Side-chain replacements in a minibinder against phosphoglycolate phosphatase

The starting design is a 63-residue, three-helix minibinder modelled against phosphoglycolate phosphatase from Oceanospirillales. All structures and binding changes described here are computed predictions, not laboratory measurements.

Target sequence: MPQLTAQGVTYDIDAILFDKDGTLLNFGDLWIGWFDQLVSTVNHQLPSHQQFSHHALYPKVGIYPEQRLWDPTGPLTIGSLDDIATILALSLFEARVAWNDATQITQDAMTTLAQQLDWLSCVTPVEGLIDFVTRASHAGVRMGVVTSDDKQNADLHLSILSLTDHFPVVLGHDQVARGKPYPDMALAACQQLNVLPQRTLIIGDSNGDMAMGKDAGLLASIGICAAPHLDGSYLTHADLVVRDYNELTIAPSHH

Starting binder: MKRIRFMDVMQIIFAYNSRFGIGSPVTPEDIVEVIDELQESGEIDLDPEQFDEGVEKVHELLS

Predicted complex (target, then binder):
């Protein structure tokens, strides 16, 4: 039987249920992803020798990609729109773009980003998710999605992430009489996956997910706390809390 | 005097476009509605000057 290991704890499981928002989707990286798109929009307008390097630019807004550090007192976190615009324009000026052009390029990039920014353009998986789900699927772990979103939206988001084939069961709030934190959705997912609740884990980012799993009699719950400014202590119903899927290991069945 | 944060402006735009669709007509009244919803949920917390700046900046960027 497949085994999931986290923080030295091993679970013998047949299935995993996942929340969607904040669990499959990277909620804590939205701001960095929006800034990445802004930087890319600016760079597209520049010859390569004037383009921003992530190494040189990101520390100026409090992001250190090589160390995976985020300064919560830095300009990206607490600075104004105009502060970010000034930092970008100054960086362009240092790269020999005249000030009037630097400010105009920055403003045009912000307008372009704003006019393209929606949920679909910003959907990214939580760190390590793709590899984890692929390994879990190969190990014979059955997987389902249980979300407070509509099933149709959940199916769309899985399709964007190229994850549809891994999740034969997807339940939205529109599929059950009572949503989280009631056990109804988790029990329905287990029934449709043809698995026992007591051999099923839940992975989620809220106490509503954990309470649903507990009331459904699931084996255990794992909290995801990807936001760097949170320590995960608020997930009081979780059996374990991890930052991302790189902390989770799947071992295939030994016969 | 606090200016509206970059993150708050982007979050309002994200919510607006997700609710109304990219390229939809943009009105200050609809922007106010989106900001009010985000404040009720606790996702943003704007003082009156930041609120007014947010409506203006979001309207400018989406128009």
């Amino acid at each position: 039987m497949p085994q999931l290991t986290a923080q030295g704890v091993t679970y013998d499981i047949d299935a995993i249920l996942f929340d969607k928002d904040g669990t499959l989707l990277n909620f804590g990286d939205l701001w960095i992803g929006w800034f990445d798109q802004l930087v890319s929009t600016v760079n597209h307008q520049l010859p390569s020798h004037q383009q921003f390097s992530h190494h040189a630019l990101y520390p100026k807004v409090g992001i250190y990609p090589e160390q995976r550090l985020w300064d919560p007192t830095g300009p990206l976190t607490i600075g104004s729109l105009d502060d970010i615009a000034t930092i970008l324009a100054l960086s362009l000026f240092e790269a020999r773009v005249a000030w009037n052009d630097a400010t105009q390029i920055t403003q045009d990039a912000m307008t372009t980003l704003a006019q393209q920014l929606d949920w679909l353009s910003c959907v990214t998986p939580v760190e390590g998710l793709i590899d984890f789900v692929t390994r879990a699927s190969h190990a014979g772990v059955r997987m389902g999605v249980v979300t407070s979103d509509d099933k149709q939206n959940a199916d769309l988001h899985l399709s964007i992430l190229s994850l549809t084939d891994h999740f034969p069961v997807v339940l939205g709030h529109d599929q059950v009489a009572r949503g989280k934190p009631y056990p109804d959705m988790a029990l329905a997912a287990c029934q449709q996956l043809n698995v026992l609740p007591q051999r099923t884990l839940i992975i989620g980012d809220s106490n509503g997910d954990m309470a649903m799993g507990k009331d459904a009699g699931l084996l255990a719950s794992i909290g995801i706390c990807a936001a760097p400014h949170l320590d995960g202590s608020y997930l009081t119903h979780a059996d374990l809390v991890v930052r991302d899927y790189n902390e989770l290991t799947i071992a295939p069945s030994h016969h | 005097m606090k200016r509206i944060r970059f993150m708050d402006v982007m979050q309002i735009i994200f919510a607006y476009n997700s609710r109304f669709g990219i390229g939809s007509p943009v009105t200050p009244e609809d922007i106010v509605e989106v900001i009010d919803e985000l404040q009720e949920s606790g996702e943003i917390d704007l003082d009156p000057e930041q609120f007014d700046e947010g409506v203006e900046k979001v309207h400018e960027l989406l128009s």

The binder's first helix lays F6, M7, M10 and F14 along a largely hydrophobic surface that includes target W31, W34, L81 and W119. Its third helix rests L61 and L62 near target M110 and A114, while binder R3 and K57 form salt bridges with target D82. Each mutant is compared with the parent sequence, the best design up to that point.

1. Computed for F6V with L61M: weaker binding to the target. In the first helix, F6 reaches target L38, L76, L81 and I84, whereas the shorter valine keeps only L81 of these, adds S80 and retains the backbone hydrogen bond to G79. In the third, M61 gives up leucine's contacts with target M110 and Q115. The binder shifts, and thinner packing at either position could explain the decline.

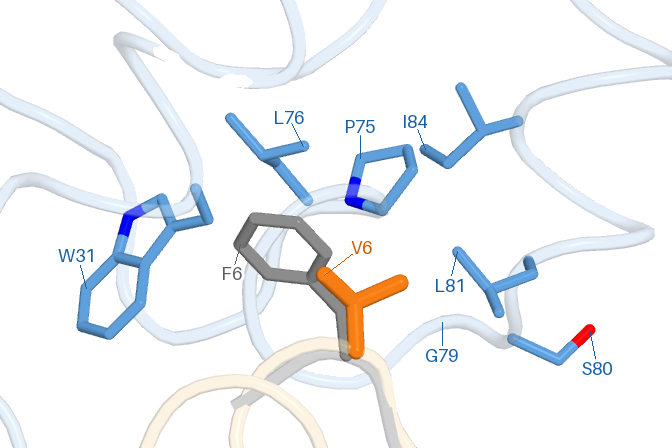
F6V near target L76, L81 and I84, with the old binder laid onto the new pose; old side chains are gray, new ones orange and target residues blue. Here and below, any dashes link polar atoms that lie close in one sampled model; the text goes by what most predictions agree on, which may be fewer bonds.

2. Scoring R5S with M7P suggests much poorer binding. In the parent sequence, loop residue R5 lies against target I78, and M7 against target W31 and T77. The mutant cannot be placed reliably, so its contacts are unknown. Serine has little reach, and proline may distort the start of the first helix.

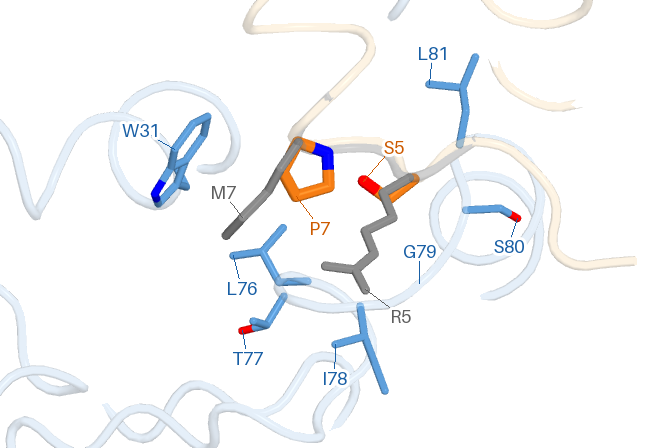
R5S and M7P laid onto the earlier pose, near target W31, T77 and I78.

3. F14V with L62D is expected to weaken binding greatly, and the model settles on no dependable arrangement. Valine would vacate much of the space that F14 fills among target W34, L117 and W119. Aspartate would bring a charge to where L62 meets the methyl group of target A114. Either could be costly.

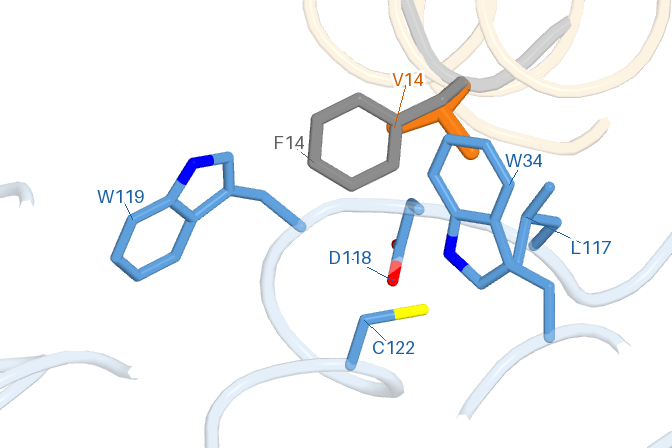
F14V laid onto the earlier pose, near target W34, L117 and W119.

4. Introducing R5W and M7F brings a predicted decline in binding. Both aromatics keep the old contacts and reach target H229, and F7 adds target F27 and A227. However, the binder moves, separating its M10, Q11 and I13 from target L117, W34 and A114, respectively. The new contacts apparently fail to compensate for reseating the helix.

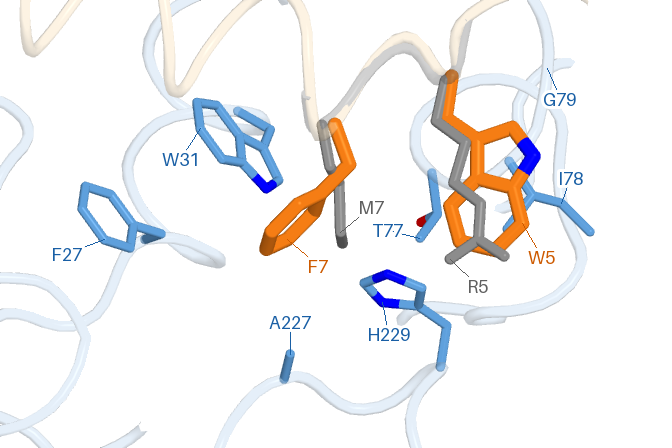
R5W and M7F near target W31, I78 and H229, with the old binder laid onto the new pose.

5. For F6M with M10K, the computation gives far weaker binding, with no trustworthy placement. Methionine preserves the hydrophobic character of position 6, but lysine puts a charge where M10 lies against target W34 and L117. The cost of burying that charge is a plausible cause, although the replacements are not separated.

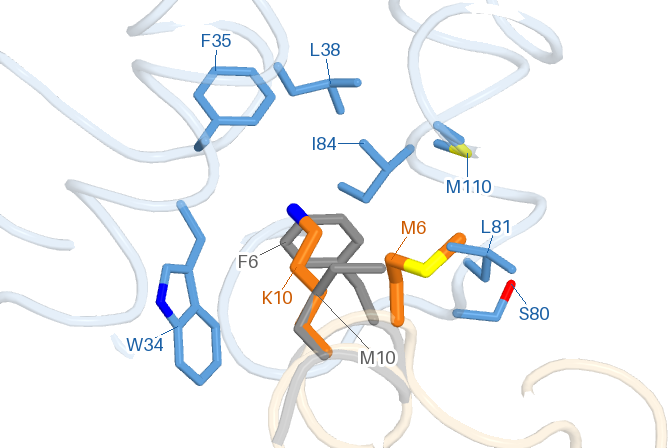
F6M and M10K laid onto the earlier pose, near target W34, L38 and L81.

6. Scoring Q11M with F14W suggests better binding. M11 meets target W34 as glutamine does, but with a less polar side chain. W14 retains target W34, L117 and W119, loses D118 and C122, and gains F27. Binder S63 also acquires a backbone hydrogen bond with target Q115. Both replacements plausibly suit this aromatic surface, and the mutant becomes the parent sequence.

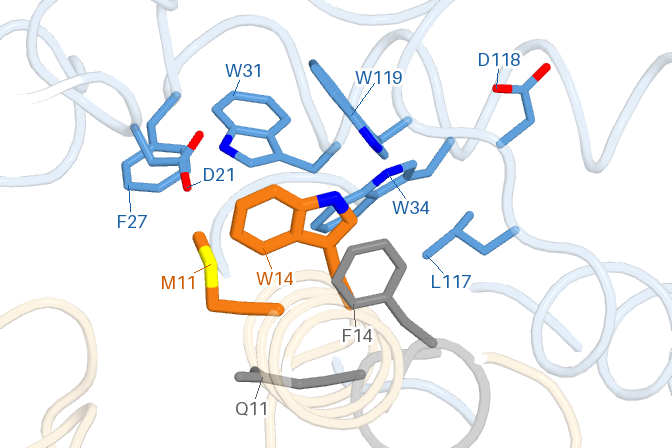
Q11M and F14W near target F27, W34 and W119.

7. M10L with K57D is expected to weaken binding. L10 adds target W31 to its contact with W34, although binder M11 and W14 lose their hold on W34. In the third helix, D57 touches target L81 but cannot reproduce lysine's salt bridge with target D82. The charge reversal may outweigh any benefit from leucine.

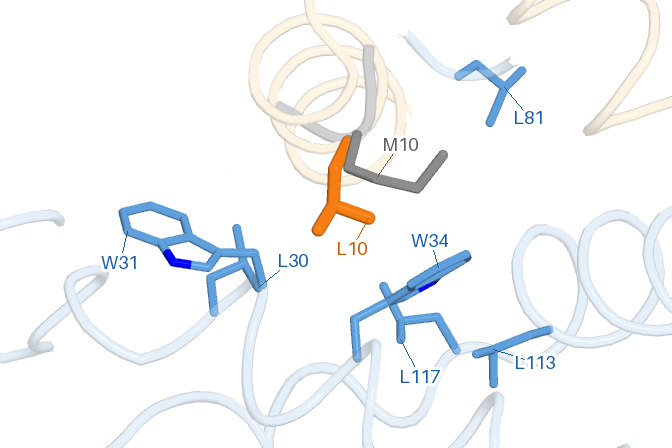
M10L near target L30, W31 and W34.

8. With M7S and L62W introduced, predicted binding declines steeply and the binder's position becomes uncertain. Serine is probably too small and polar to cover target W31 and T77 as M7 does, while tryptophan may crowd the site that L62 occupies beside target A114.

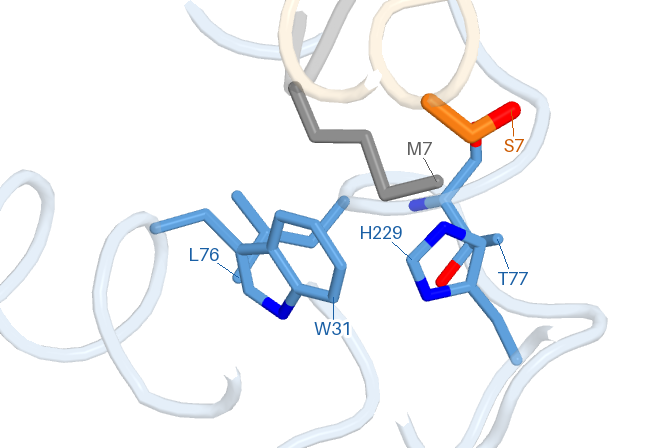
M7S near target W31 and T77.

9. Computed for I4R with S41D: much weaker binding, without a credible complex. Loop residue I4 only grazes target S80 and L81, and S41, in the second helix, only grazes target D205 and S206. Aspartate might be repelled by D205, but such marginal contacts do not explain so large a loss.

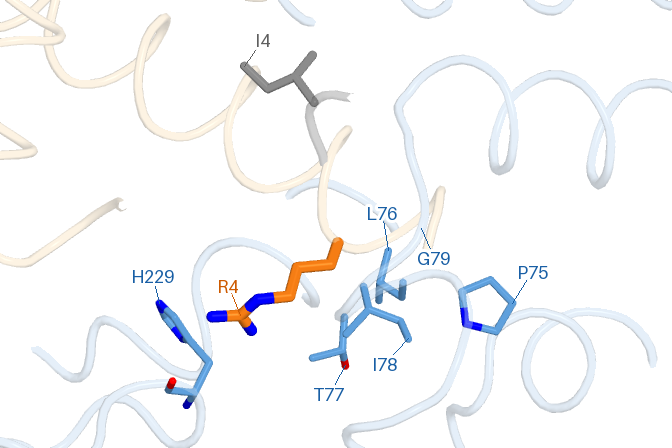
I4R laid onto the earlier pose, near target I78 and G79.

10. Scoring R3E with F6H suggests far poorer binding, and no reliable arrangement emerges. Glutamate would exchange R3's attraction to target D82 for repulsion. Histidine would set a polar ring where F6 meets target L76, L81 and I84. Both appear chemically mismatched.

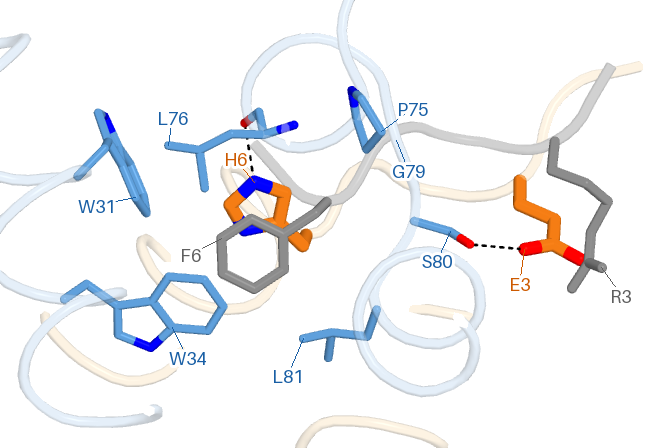
R3E and F6H near target L76, S80 and L81.

11. I4F with L61M is expected to weaken binding sharply. F4 remains as peripheral as isoleucine, while M61 trades target M110 for L81 and A114 and keeps the backbone hydrogen bond to Q115. Binder R3 and K57 both lose their salt bridges with target D82, with R3 turning to D83. That rearrangement may contribute to the loss.

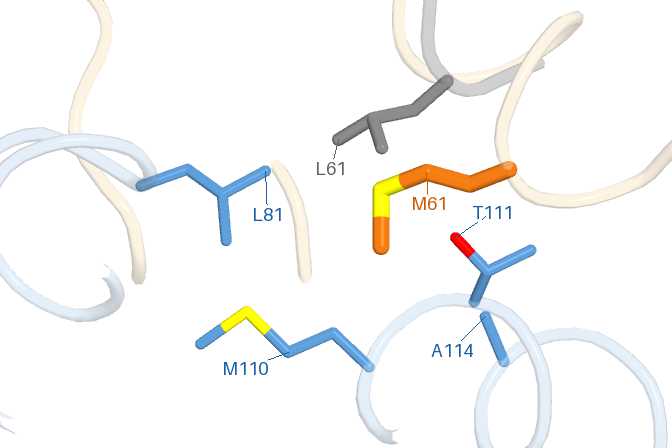
L61M near target L81, M110 and A114.

12. Introducing F6M and M10L yields a large predicted improvement in binding. M6 loses target I84 but keeps L76, L81 and the G79 hydrogen bond, and adds W31 and W34. L10 contacts target L30, W31, W34 and W119, where methionine meets only W34. Flexible methionine and branched leucine seem to fit the tryptophan cluster well together. Each appears in an earlier, weaker mutant, suggesting that M10K and K57D are the liabilities there, though neither is tested alone. This mutant becomes the parent sequence.

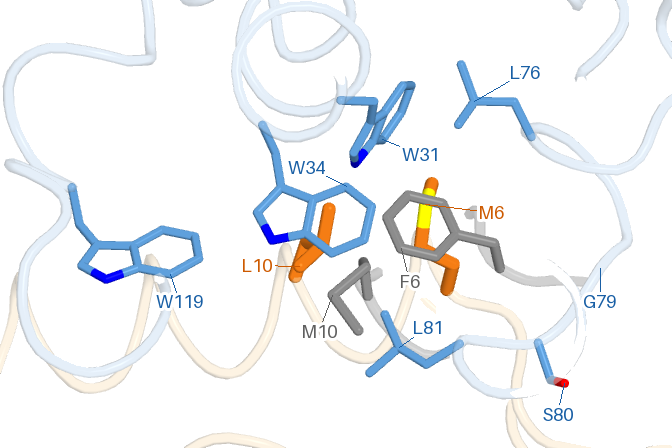
F6M and M10L near target W31, W34, L81 and W119.

13. The computation for I4N with L61F gives far weaker binding and leaves the binder's placement unresolved. I4 scarcely meets target G79 and S80, so its contacts offer little explanation. L61 sits against target A114 and hydrogen-bonds through the backbone to Q115, an arrangement that a rigid ring might disturb.

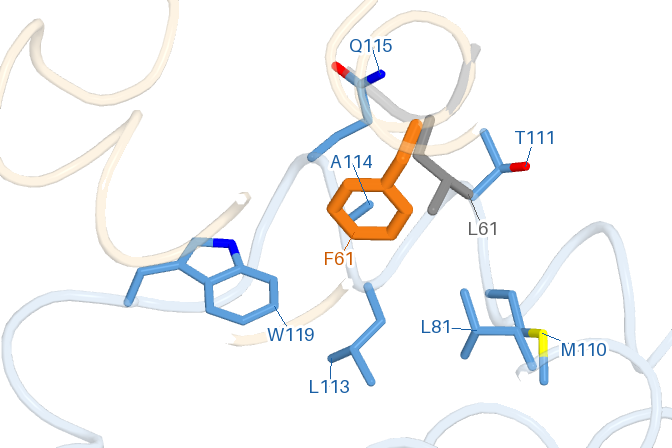
L61F laid onto the earlier pose, near target A114 and Q115.

14. Scoring R19T with L61I suggests much poorer binding, again without a dependable complex. R19, in the first helix, only brushes target D150 and N153, though its charge may complement the aspartate. Isoleucine branches closer to the backbone than leucine and may fit less well beside target A114. The cause remains uncertain.

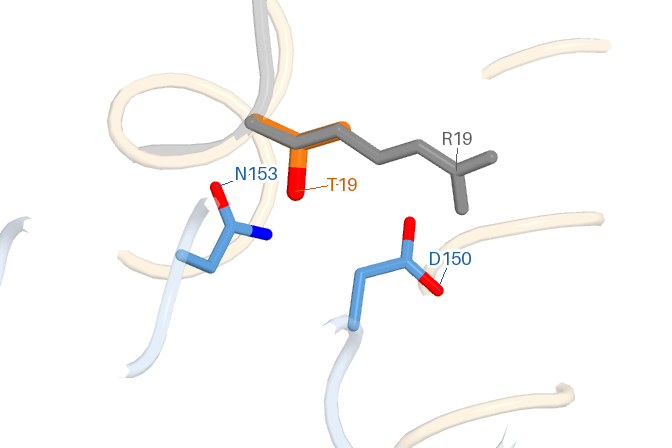
R19T laid onto the earlier pose, near target D150 and N153.

15. R3K with L62F is expected to leave binding essentially as it is. Lysine preserves the salt bridge with target D82 and adds contact with S80, while F62 keeps target A114 and adds Q115. Conserved charge and hydrophobicity probably explain the tolerance. The parent sequence is retained.

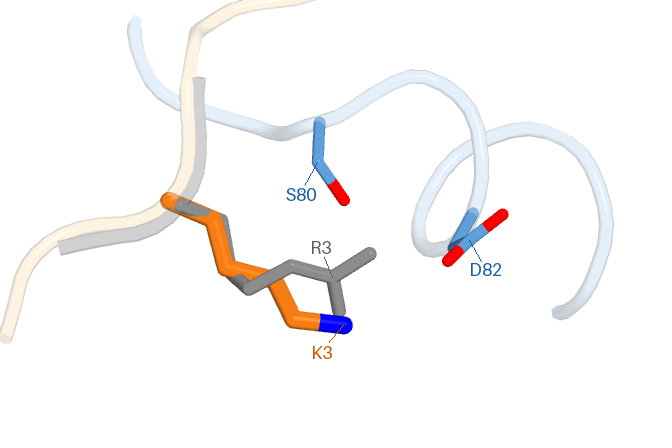
R3K near target S80 and D82.

The best design is mutant 12, which carries F6M, M10L, Q11M and F14W. It has a confidently modelled interface and is predicted to bind far better than the start.

Final binder: MKRIRMMDVLMIIWAYNSRFGIGSPVTPEDIVEVIDELQESGEIDLDPEQFDEGVEKVHELLS

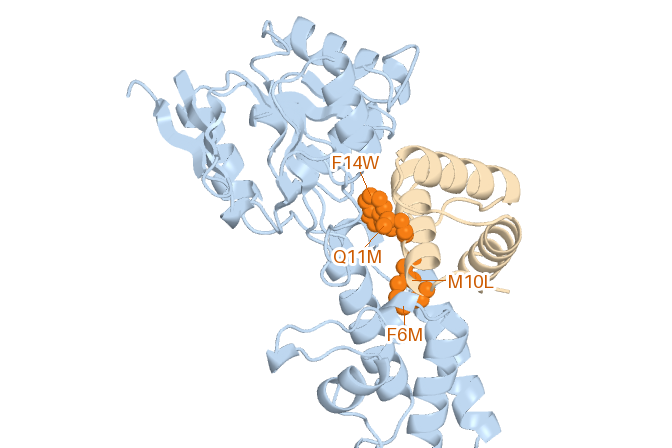
The final complex, with the target pale blue, the binder pale orange and side chains that differ from the start as orange spheres.

The predictions favor a hydrophobic first helix fitted to the target's aromatic residues: methionine at binder positions 6 and 7 and leucine at 10 around target W31, methionine at 11 against target F27, and tryptophan at 14 among target F27, W119 and H157. They also favor positive side chains at binder positions 3 and 57 beside target D82, leucine at 61, and leucine or phenylalanine at 62 against target A114. They disfavor charged or polar residues on the hydrophobic face, small side chains at 6 or 14, and acids near target D82. Every mutant altered at binder position 4, 7 or 61 is predicted to bind more weakly. Because all replacements come in pairs, these preferences for individual positions remain inferences.